# Side-chain replacements in an antibody Fv against an NlpC/P60 protein

The target was an NlpC/P60 domain-containing protein from Rhodobacter capsulatus: MKHWAANYVGAEASDCWAFARQVWAERFGLQVPSMPYDPNDPRLVRRAFGEAPQHGWERVEAPREGDAVLMTKGIRPCHIGIWIEAESRGCLHWVERTGVVFTTRAMLRDLGYGVCGYWRHPALGGRA

The starting binder was an antibody Fv: VH: QVQLVQSGAEVKKPGSSVKVSCKASGYGFTLYYLHWVRQAPGQGLEWMGWIDIPLGATQYNEKFKGRVTITADKSTSTAYMELSSLRSEDTAVYYCARGLEYLDYWGQGTTVTVSS VL: DIQMTQSPSSLSASVGDRVTITCKASQNIGNDLAWYQQKPGKAPKSLISSASNLQSGVPSRFSGSGSGTDFTLTISSLQPEDFATYFCQQTYTSRLTFGQGTKVEIK

Structure prediction before any mutation:
């Protein structure tokens, strides 16, 4: 995979939110506030991305590189990854007991993920 | 250099099983899905299934469900396809191929002949 | 599953001819289509991804077009080394399906 995302595959993190924040900081220069993560609590979406202008994130219908991907994982309502447009488009995300993986758009549903929405921050256009 | 090197040709009797290996080199084995595709003599390409190597999850063509098992060994960068309850219709060349959405590198193929 | 239908099943053409192969999907697949070339006794080789993206090392006489359900592979000036069977494949779902193939024979 000819993409910087490949360097993250197999990495450890404390949870999917911590991993996403690390990537936004390292690859996009975007500092997203730390907050408690609970895979059973969808309120993270309101606190982190928000629909209010002061958070800077906006919901988008079609994802682009760096966008947040909100997903379900089975019955759990809050799983988060980052959209990547490499040789294939898909989601870079941390998976419990496995580590960081890249999951293509076509494979997400078959691997148990349901996409709930995409969110974009203006700072994603300024990535290094 | 990306390479997928498959095990050698096999001659099998009906009702037996075959296990074909596919050794990957020249790339990060866990970065791509590994697929198996077969081609009967004079026929087209038939997708058999894929494996997500980090997760160990698989998806199979329903035609082969119950008879096909795809596995991978991360420590040896080798994928396997096992097809059981062989029939004469299973005579084909079996390919492994890596890819994310499309199959960009293919093994050389393994001929499996099923005959009495 | 998504069915892929190629046309024609075979064709004969002369060196220098423009060759067109079509592929039709049973549902809208956007531009999620790949083309492969297979020479006798060899594994398939990827030619085109995403309907129109030429793979590295593939001669520029090959081109792909189309979106939705109707797709075309074009060889602008057929060469002797282009004798092969060509397959389309949808990449829209994880359950891959191929067209039945088009055999191109050189007169």
């Amino acid at each position: 995979m000819k993409h910087w995302a490949a360097n993250y595959v197999g990495a450890e993190a404390s949870d999917c939110w911590a991993f996403a924040r690390q990537v936004w900081a390292e690859r996009f220069g975007l500092q997203v506030p730390s907050m408690p993560y609970d895979p059973n609590d969808p309120r993270l979406v309101r606190r982190a991305f928000g629909e209010a202008p002061q958070h800077g994130w906006e919901r988008v219908e079609a994802p682009r590189e760096g966008d947040a991907v909100l997903m379900t994982k089975g019955i759990r309502p809050c799983h988060i990854g980052i959209w990547i447009e490499a040789e294939s488009r898909g989601c870079l995300h941390w998976v419990e007991r496995t580590g960081v993986v890249f999951t293509t758009r076509a494979m997400l549903r078959d691997l148990g993920y349901g996409v709930c929405g995409y969110w974009r921050h203006p700072a994603l256009g300024g990535r290094a | 250099q990306v390479q997928l090197v498959q095990s050698g040709a096999e001659v099998k009797k009906p009702g037996s099983s075959v296990k074909v290996s596919c050794k990957a080199s020249g790339y990060g084995f866990t970065l791509y899905y590994l697929h198996w595709v077969r081609q009967a003599p004079g026929q087209g390409l038939e997708w058999m299934g894929w494996i997500d190597i980090p997760l160990g999850a698989t998806q199979y063509n329903e035609k082969f469900k119950g008879r096909v098992t795809i596995t991978a060994d991360k420590s040896t960068s080798t994928a396997y396809m096992e097809l059981s309850s062989l029939r004469s219709e299973d005579t084909a060349v079996y390919y492994c191929a890596r890819g994310l959405e499309y199959l960009d590198y293919w093994g050389q193929g393994t001929t499996v002949t099923v005959s009495s | 599953d998504i069915q892929m239908t190629q046309s024609p099943s075979s064709l004969s053409a002369s060196v220098g001819d423009r060759v067109t192969i079509t592929c039709k999907a049973s549902q809208n697949i956007g531009n999620d289509l790949a083309w492969y070339q297979q020479k006798p006794g060899k594994a398939p080789k990827s030619l085109i991804s995403s309907a129109s993206n030429l793979q590295s090392g593939v001669p520029s006489r090959f081109s792909g077009s189309g979106s939705g359900t109707d797709f075309t592979l074009t060889i602008s000036s057929l060469q002797p080394e282009d004798f092969a069977t060509y397959f389309c494949q949808q990449t829209y779902t994880s359950r891959l399906t191929f067209g039945q193939g088009t055999k191109v024979e050189i007169k």

The site centred on a target strand, Val101 to Thr104, and the following helix, which presented hydrophobic Met107 and Leu111. Around these lay Met1, Val9, Ser88 and the charged Glu87, Arg89, Arg105 and Asp110. Binder residues are labelled VH or VL, and unlabelled residues belong to the target. Numbering is sequential along each chain and follows no antibody scheme. All structures and binding effects here were predicted by computation, and none was measured.

## VH Trp50Leu and VH Leu55Val

In the starting design, the initial running best, VH Trp50 lay against Met107, Asp110 and Leu111, and VH Leu55 against Thr98 and Leu111. By comparison, the binder carrying both replacements showed a large loss of predicted affinity.

VH Leu50 reached only Met107, and VH Val55 only Thr98, while VH Asp52 also lost Leu111. Uncovering that leucine probably cost more than new contacts with Met107 and Arg109 returned.

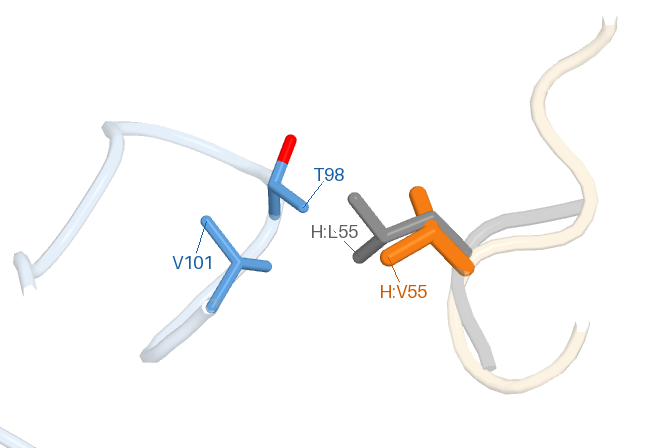
VH Leu55Val near Thr98 and Val101, with the old binder laid onto the new pose, the old side chain gray, the new one orange and target residues blue. In every panel, a dashed line is a polar contact in that particular model; the text goes by what most predictions agree on, which may be fewer bonds.

## VH Tyr32Met and VH Asp52Trp

VH Tyr32 rested on Met1 and Glu87, hydrogen-bonding to both, the former through its backbone. VH Asp52 touched Leu111. Predicted binding after these replacements was far worse than that of the running best.

No reliable pose emerged. Methionine lacks the tyrosine's ring and hydroxyl, and tryptophan may have crowded the strand, but the two effects could not be separated.

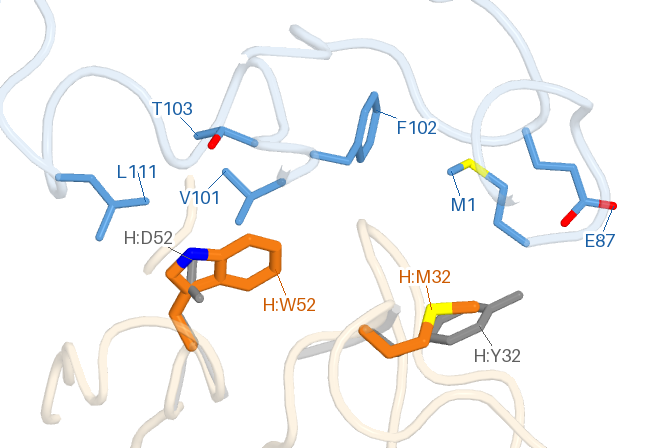
VH Tyr32Met and VH Asp52Trp with Met1, Glu87, Val101, Phe102 and Leu111.

## VH Asp52Tyr and VL Asp32Gly

VH Asp52 sat against Leu111, while VL Asp32, in CDR-L1, formed salt bridges with Arg89 and Arg105. In this variant, the modelled association was much weaker than in the running best.

VH Tyr52 kept Leu111, reached Val101 and hydrogen-bonded to Thr103 and the Phe102 backbone, and VH Glu101 paired with Arg105. However, VL Gly32 made no lasting contact, VH Tyr33 lost Thr104, and VH Leu55 lost Leu111. The missing salt bridges, the disturbed neighbours or both could have outweighed the gains.

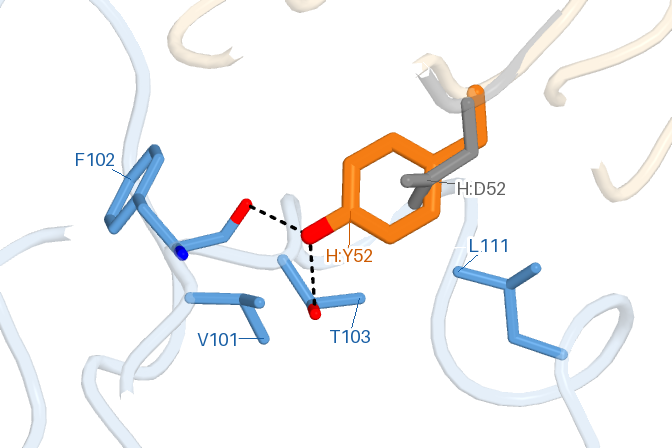
VH Asp52Tyr with Val101, Phe102, Thr103 and Leu111.

## VH Tyr33Trp

VH Tyr33, in CDR-H1, lay over Thr104 and Met107 and hydrogen-bonded to the Thr104 backbone. With tryptophan there, the binder was predicted to fall far short of the running best.

The complex could not be modelled with confidence. The larger indole may not have fitted where the strand met the helix.

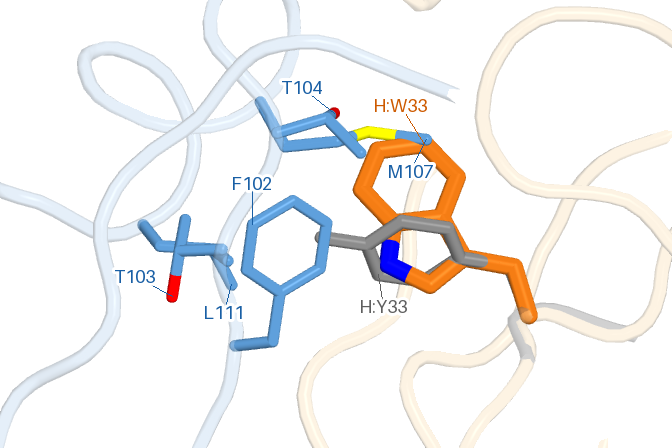
VH Tyr33Trp laid onto the earlier pose, near Thr104 and Met107.

## VH Thr30Val and VH Tyr33Trp

This design paired the same tryptophan with valine in place of VH Thr30, which had no persistent target contact. Introduced into the running best, the pair produced a large loss in predicted binding.

The pose was again uncertain. Tryptophan alone had sufficed for such a loss, and valine did not rescue it.

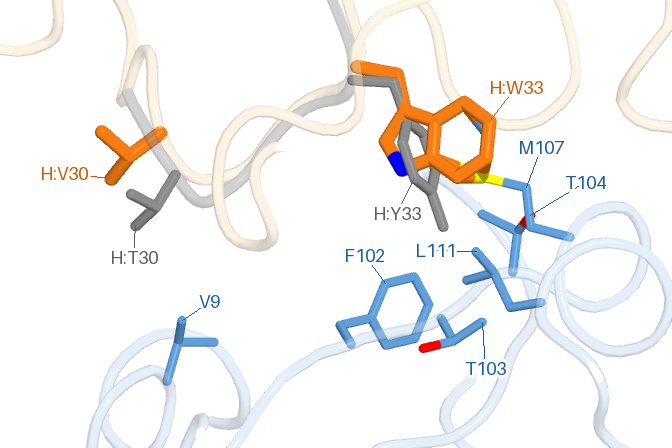
VH Thr30Val and VH Tyr33Trp with Val9, Thr104 and Met107.

## VH Glu101Tyr

VH Glu101, in CDR-H3, touched Ser88 and hydrogen-bonded to it. Compared with the running best, the tyrosine variant showed a steep drop in computed affinity.

There was no dependable structure to inspect. A carboxylate plausibly suited this spot, near Arg89 and Arg105, better than a bulky neutral ring.

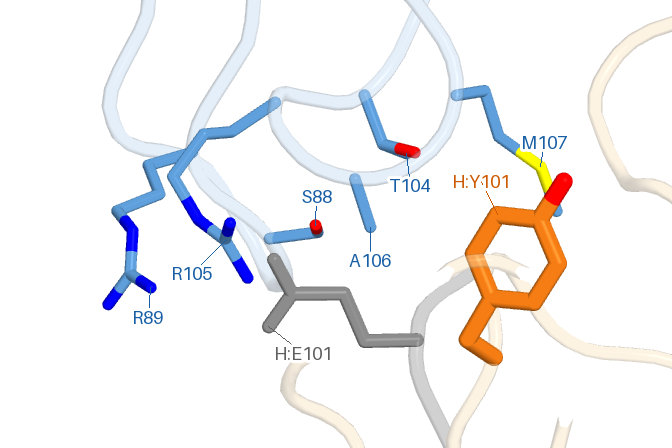
VH Glu101Tyr laid onto the earlier pose, near Ser88, Arg89 and Arg105.

## VH Pro54Gly

VH Pro54, in CDR-H2, rested on Val101. Binding after its replacement was predicted to be much poorer than that of the running best.

The binder's placement was unresolved. Glycine removes a nonpolar ring and frees the backbone, so it may have both uncovered Val101 and loosened the loop.

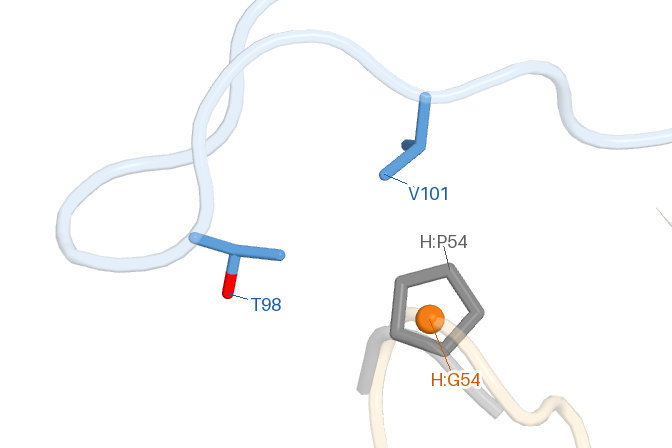
VH Pro54Gly with Thr98 and Val101.

## VH Leu100Met

VH Leu100, in CDR-H3, nestled among Met1, Ser88, Phe102 and Thr104. In the methionine variant, the predicted interaction was weaker than in the running best.

VH Met100 kept all these partners except Met1. Branched leucine probably filled the space better than flexible methionine, which also gives up more freedom when buried.

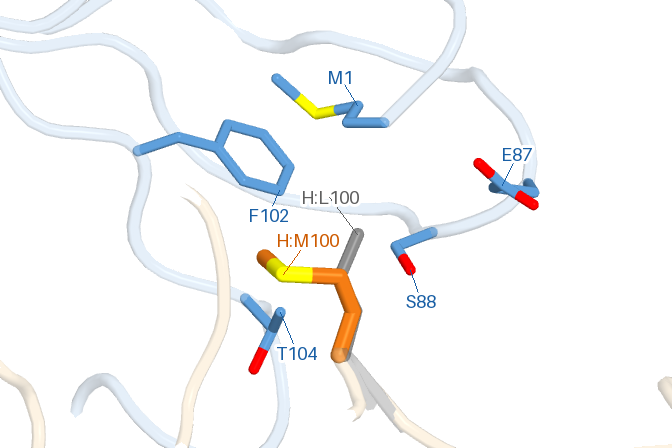
VH Leu100Met with Met1, Ser88, Phe102 and Thr104.

## VH Tyr32His and VL Tyr92Arg

VH Tyr32 engaged Met1 and Glu87, while VL Tyr92, in CDR-L3, hydrogen-bonded through its backbone to Arg105. With both replacements included, the binder was expected to track the running best closely, and they were not carried forward.

VH His32 retained only the packing against Met1. VL Arg92 kept the backbone bond but put a positive charge beside Arg105. A new salt bridge from VH Glu101 to Arg105 may have compensated, though the contacts did not fully explain the tie.

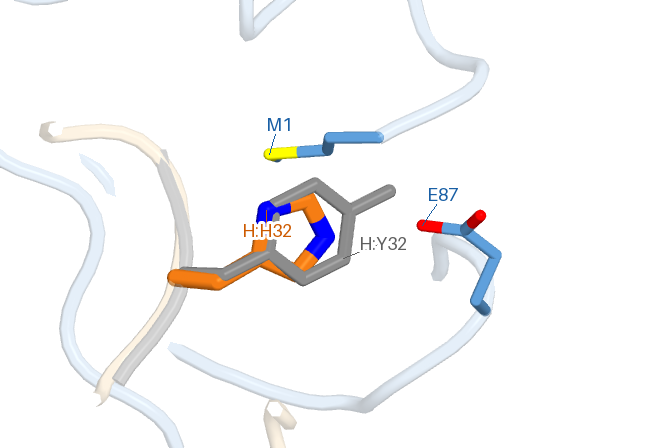
VH Tyr32His with Met1 and Glu87.

## VH Leu100Lys and VL Asp32Glu

VH Leu100 occupied the patch around Phe102, and VL Asp32 paired with Arg89 and Arg105. Together, the replacements produced a large loss in modelled binding relative to the running best.

No trustworthy pose was obtained. Burying lysine's charge would be costly, and the longer glutamate might have misaligned the salt bridges, but neither was tested alone.

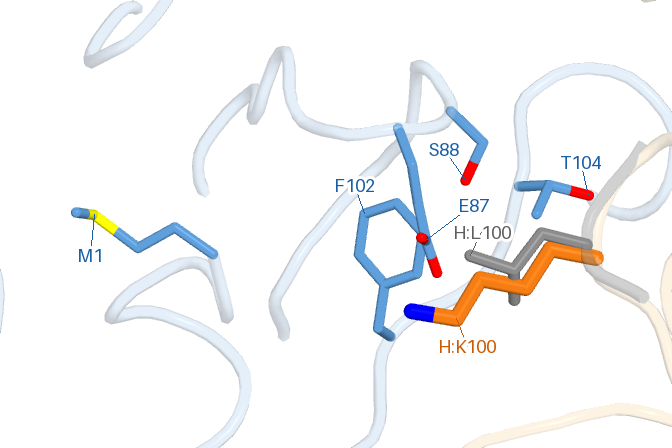
VH Leu100Lys with Met1, Glu87, Ser88, Phe102 and Thr104.

## VH Tyr33Phe and VL Thr93Arg

VH Tyr33 contacted Thr104 and Met107, whereas VL Thr93 only grazed Ala106. Against the running best, this design showed a sharp fall in predicted affinity.

Its geometry remained uncertain. Phenylalanine would keep the ring's bulk without a hydroxyl to bond with Thr104, and arginine would add positive charge near Arg105. Either could have been responsible.

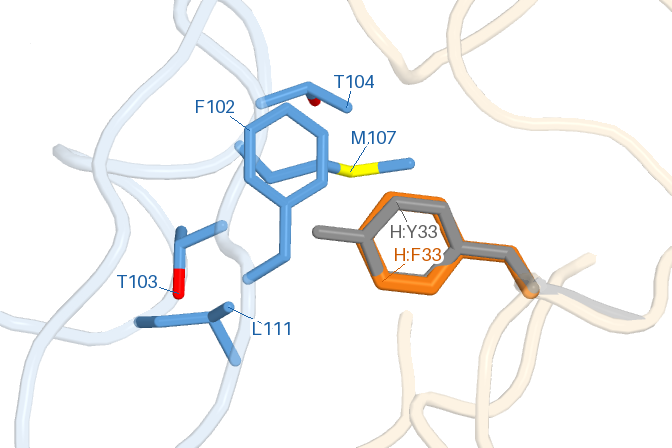
VH Tyr33Phe laid onto the earlier pose, near Thr104 and Met107.

## VH Leu31Tyr and VL Thr91Ser

VH Leu31 leaned on Val9, and VL Thr91 brushed Arg105 and Ala106. Computed binding after these replacements was far below that of the running best.

Without a credible pose, the cause stayed open. Tyrosine may have been too large beside Val9, or serine may have supported CDR-L3 less well.

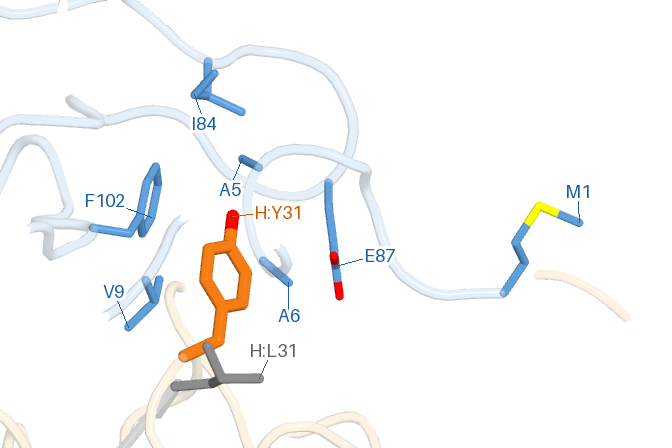
VH Leu31Tyr with Met1, Ala6, Val9 and Phe102.

## VH Asp52His

VH Asp52 held a negative charge next to hydrophobic Leu111, its only partner. In the histidine variant, the predicted association was stronger than in the running best, and this design took its place.

VH His52 kept Leu111, added Val101 and hydrogen-bonded to the Phe102 backbone. A compact, largely neutral ring probably suited nonpolar side chains bordering an exposed strand edge. Tyrosine had made similar contacts here, but both larger rings had been tried only alongside other replacements, so a size limit remained unproven.

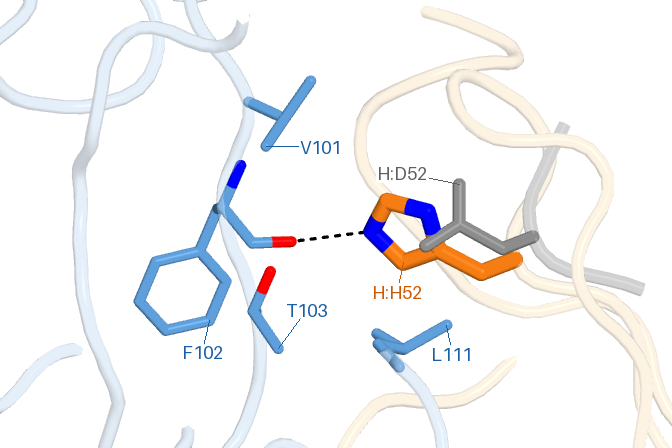
VH Asp52His with Val101, Phe102, Thr103 and Leu111.

## VH Leu100Gly and VH Tyr102Phe

In the new running best, VH Leu100 lay against Ser88, Phe102 and Thr104, while VH Tyr102 skimmed Glu87. With these replacements, the binder was predicted to underperform that design by a wide margin.

VH Gly100 made only glancing contacts, and VH Glu101 lost its hydrogen bond to Ser88. VH Phe102 skimmed Glu87 as before, so losing the leucine side chain was the likelier cause.

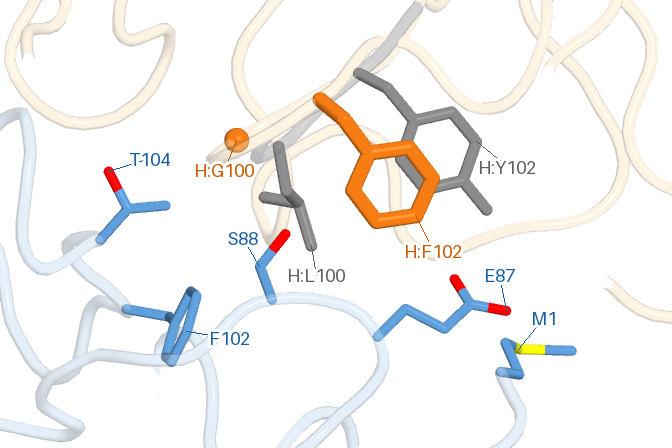
VH Leu100Gly and VH Tyr102Phe with the target's Glu87, Ser88, Phe102 and Thr104.

## VH Tyr33Ser and VL Tyr92Glu

VH Tyr33 covered Thr104 and Met107, now hydrogen-bonding to both the backbone and side chain of Thr104. VL Tyr92 used only its backbone to hold Arg105. Introduced into the running best, the pair produced a gain in predicted binding, and both were carried forward with VH His52.

VL Glu92 kept the backbone bond and added a salt bridge to Arg105. VH Ser33 gave up Thr104 but still touched Met107, while VH Gln59 settled against Asp110 and VL Ser94 against Ala106. The charge pair plausibly helped, and the small serine may have let the helix sit closer, but neither contribution was isolated.

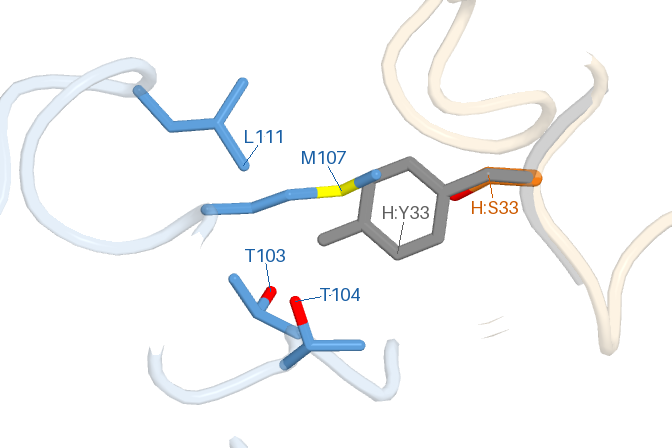
VH Tyr33Ser with Thr103, Thr104, Met107 and Leu111.

## VH Tyr32Ala

VH Tyr32 still made its packing contacts and hydrogen bonds with Met1 and Glu87. In comparison to the running best, the alanine variant showed a large loss of predicted affinity.

VH Ala32 had no stable contact with the target, and the bond from VH Glu101 to Ser88 also disappeared. A methyl group was presumably too short to hold this edge of the site.

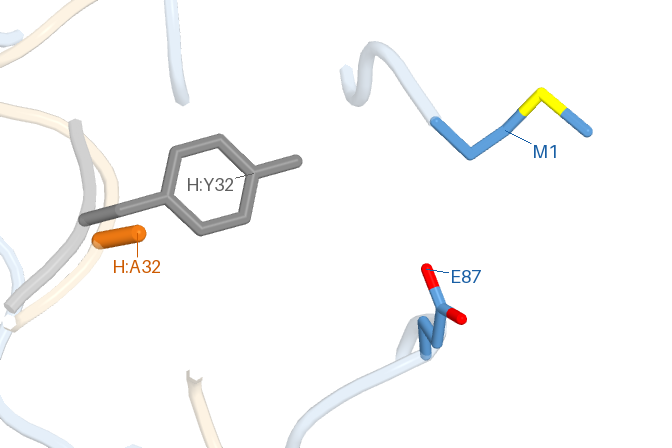
VH Tyr32Ala with Met1 and Glu87.

## The design with VH Asp52His, VH Tyr33Ser and VL Tyr92Glu

The best design overall carried these three replacements, had a confidently modelled interface and was predicted to bind far better than the start: VH: QVQLVQSGAEVKKPGSSVKVSCKASGYGFTLYSLHWVRQAPGQGLEWMGWIHIPLGATQYNEKFKGRVTITADKSTSTAYMELSSLRSEDTAVYYCARGLEYLDYWGQGTTVTVSS VL: DIQMTQSPSSLSASVGDRVTITCKASQNIGNDLAWYQQKPGKAPKSLISSASNLQSGVPSRFSGSGSGTDFTLTISSLQPEDFATYFCQQTETSRLTFGQGTKVEIK

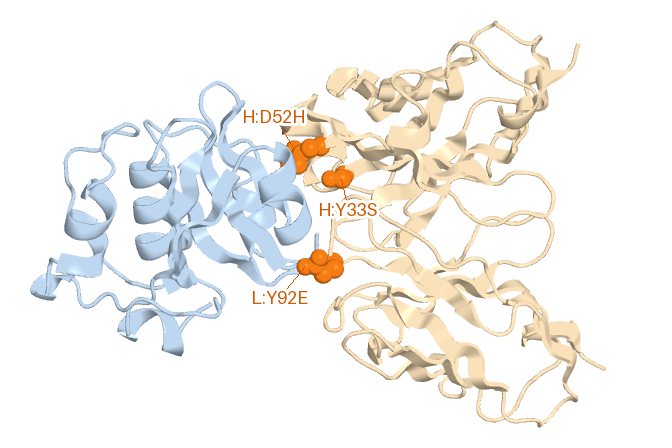
The final complex, with the target pale blue, the binder pale orange and side chains that differ from the start as orange spheres.

## What the target wants from a binder

The predictions favored nonpolar cover over Val101, Met107 and Leu111, supplied by VH Trp50, VH Pro54 and VH Leu55, with VH His52 adding a hydrogen bond to the strand backbone. Leucine was the best residue tried at VH 100, against Phe102 and Thr104. Toward Met1 and Glu87, they favored a polar ring at VH 32, with VH Leu31 alongside on Ala6 and Val9.

Around Arg89 and Arg105 they favored acidic side chains, namely VL Asp32, VL Glu92 and VH Glu101, while neutral VH Gln59 and VL Ser94 hydrogen-bonded to Asp110. VH 33 accepted serine, at least alongside VL Glu92.

On the evidence of single replacements, the predictions disfavored tryptophan at VH 33, tyrosine at VH 101, glycine at VH 54, alanine at VH 32 and, less severely, methionine at VH 100. Paired replacements also argued, less firmly, against shrinking the cover over Leu111, removing the acid at VL 32, or placing lysine or glycine at VH 100.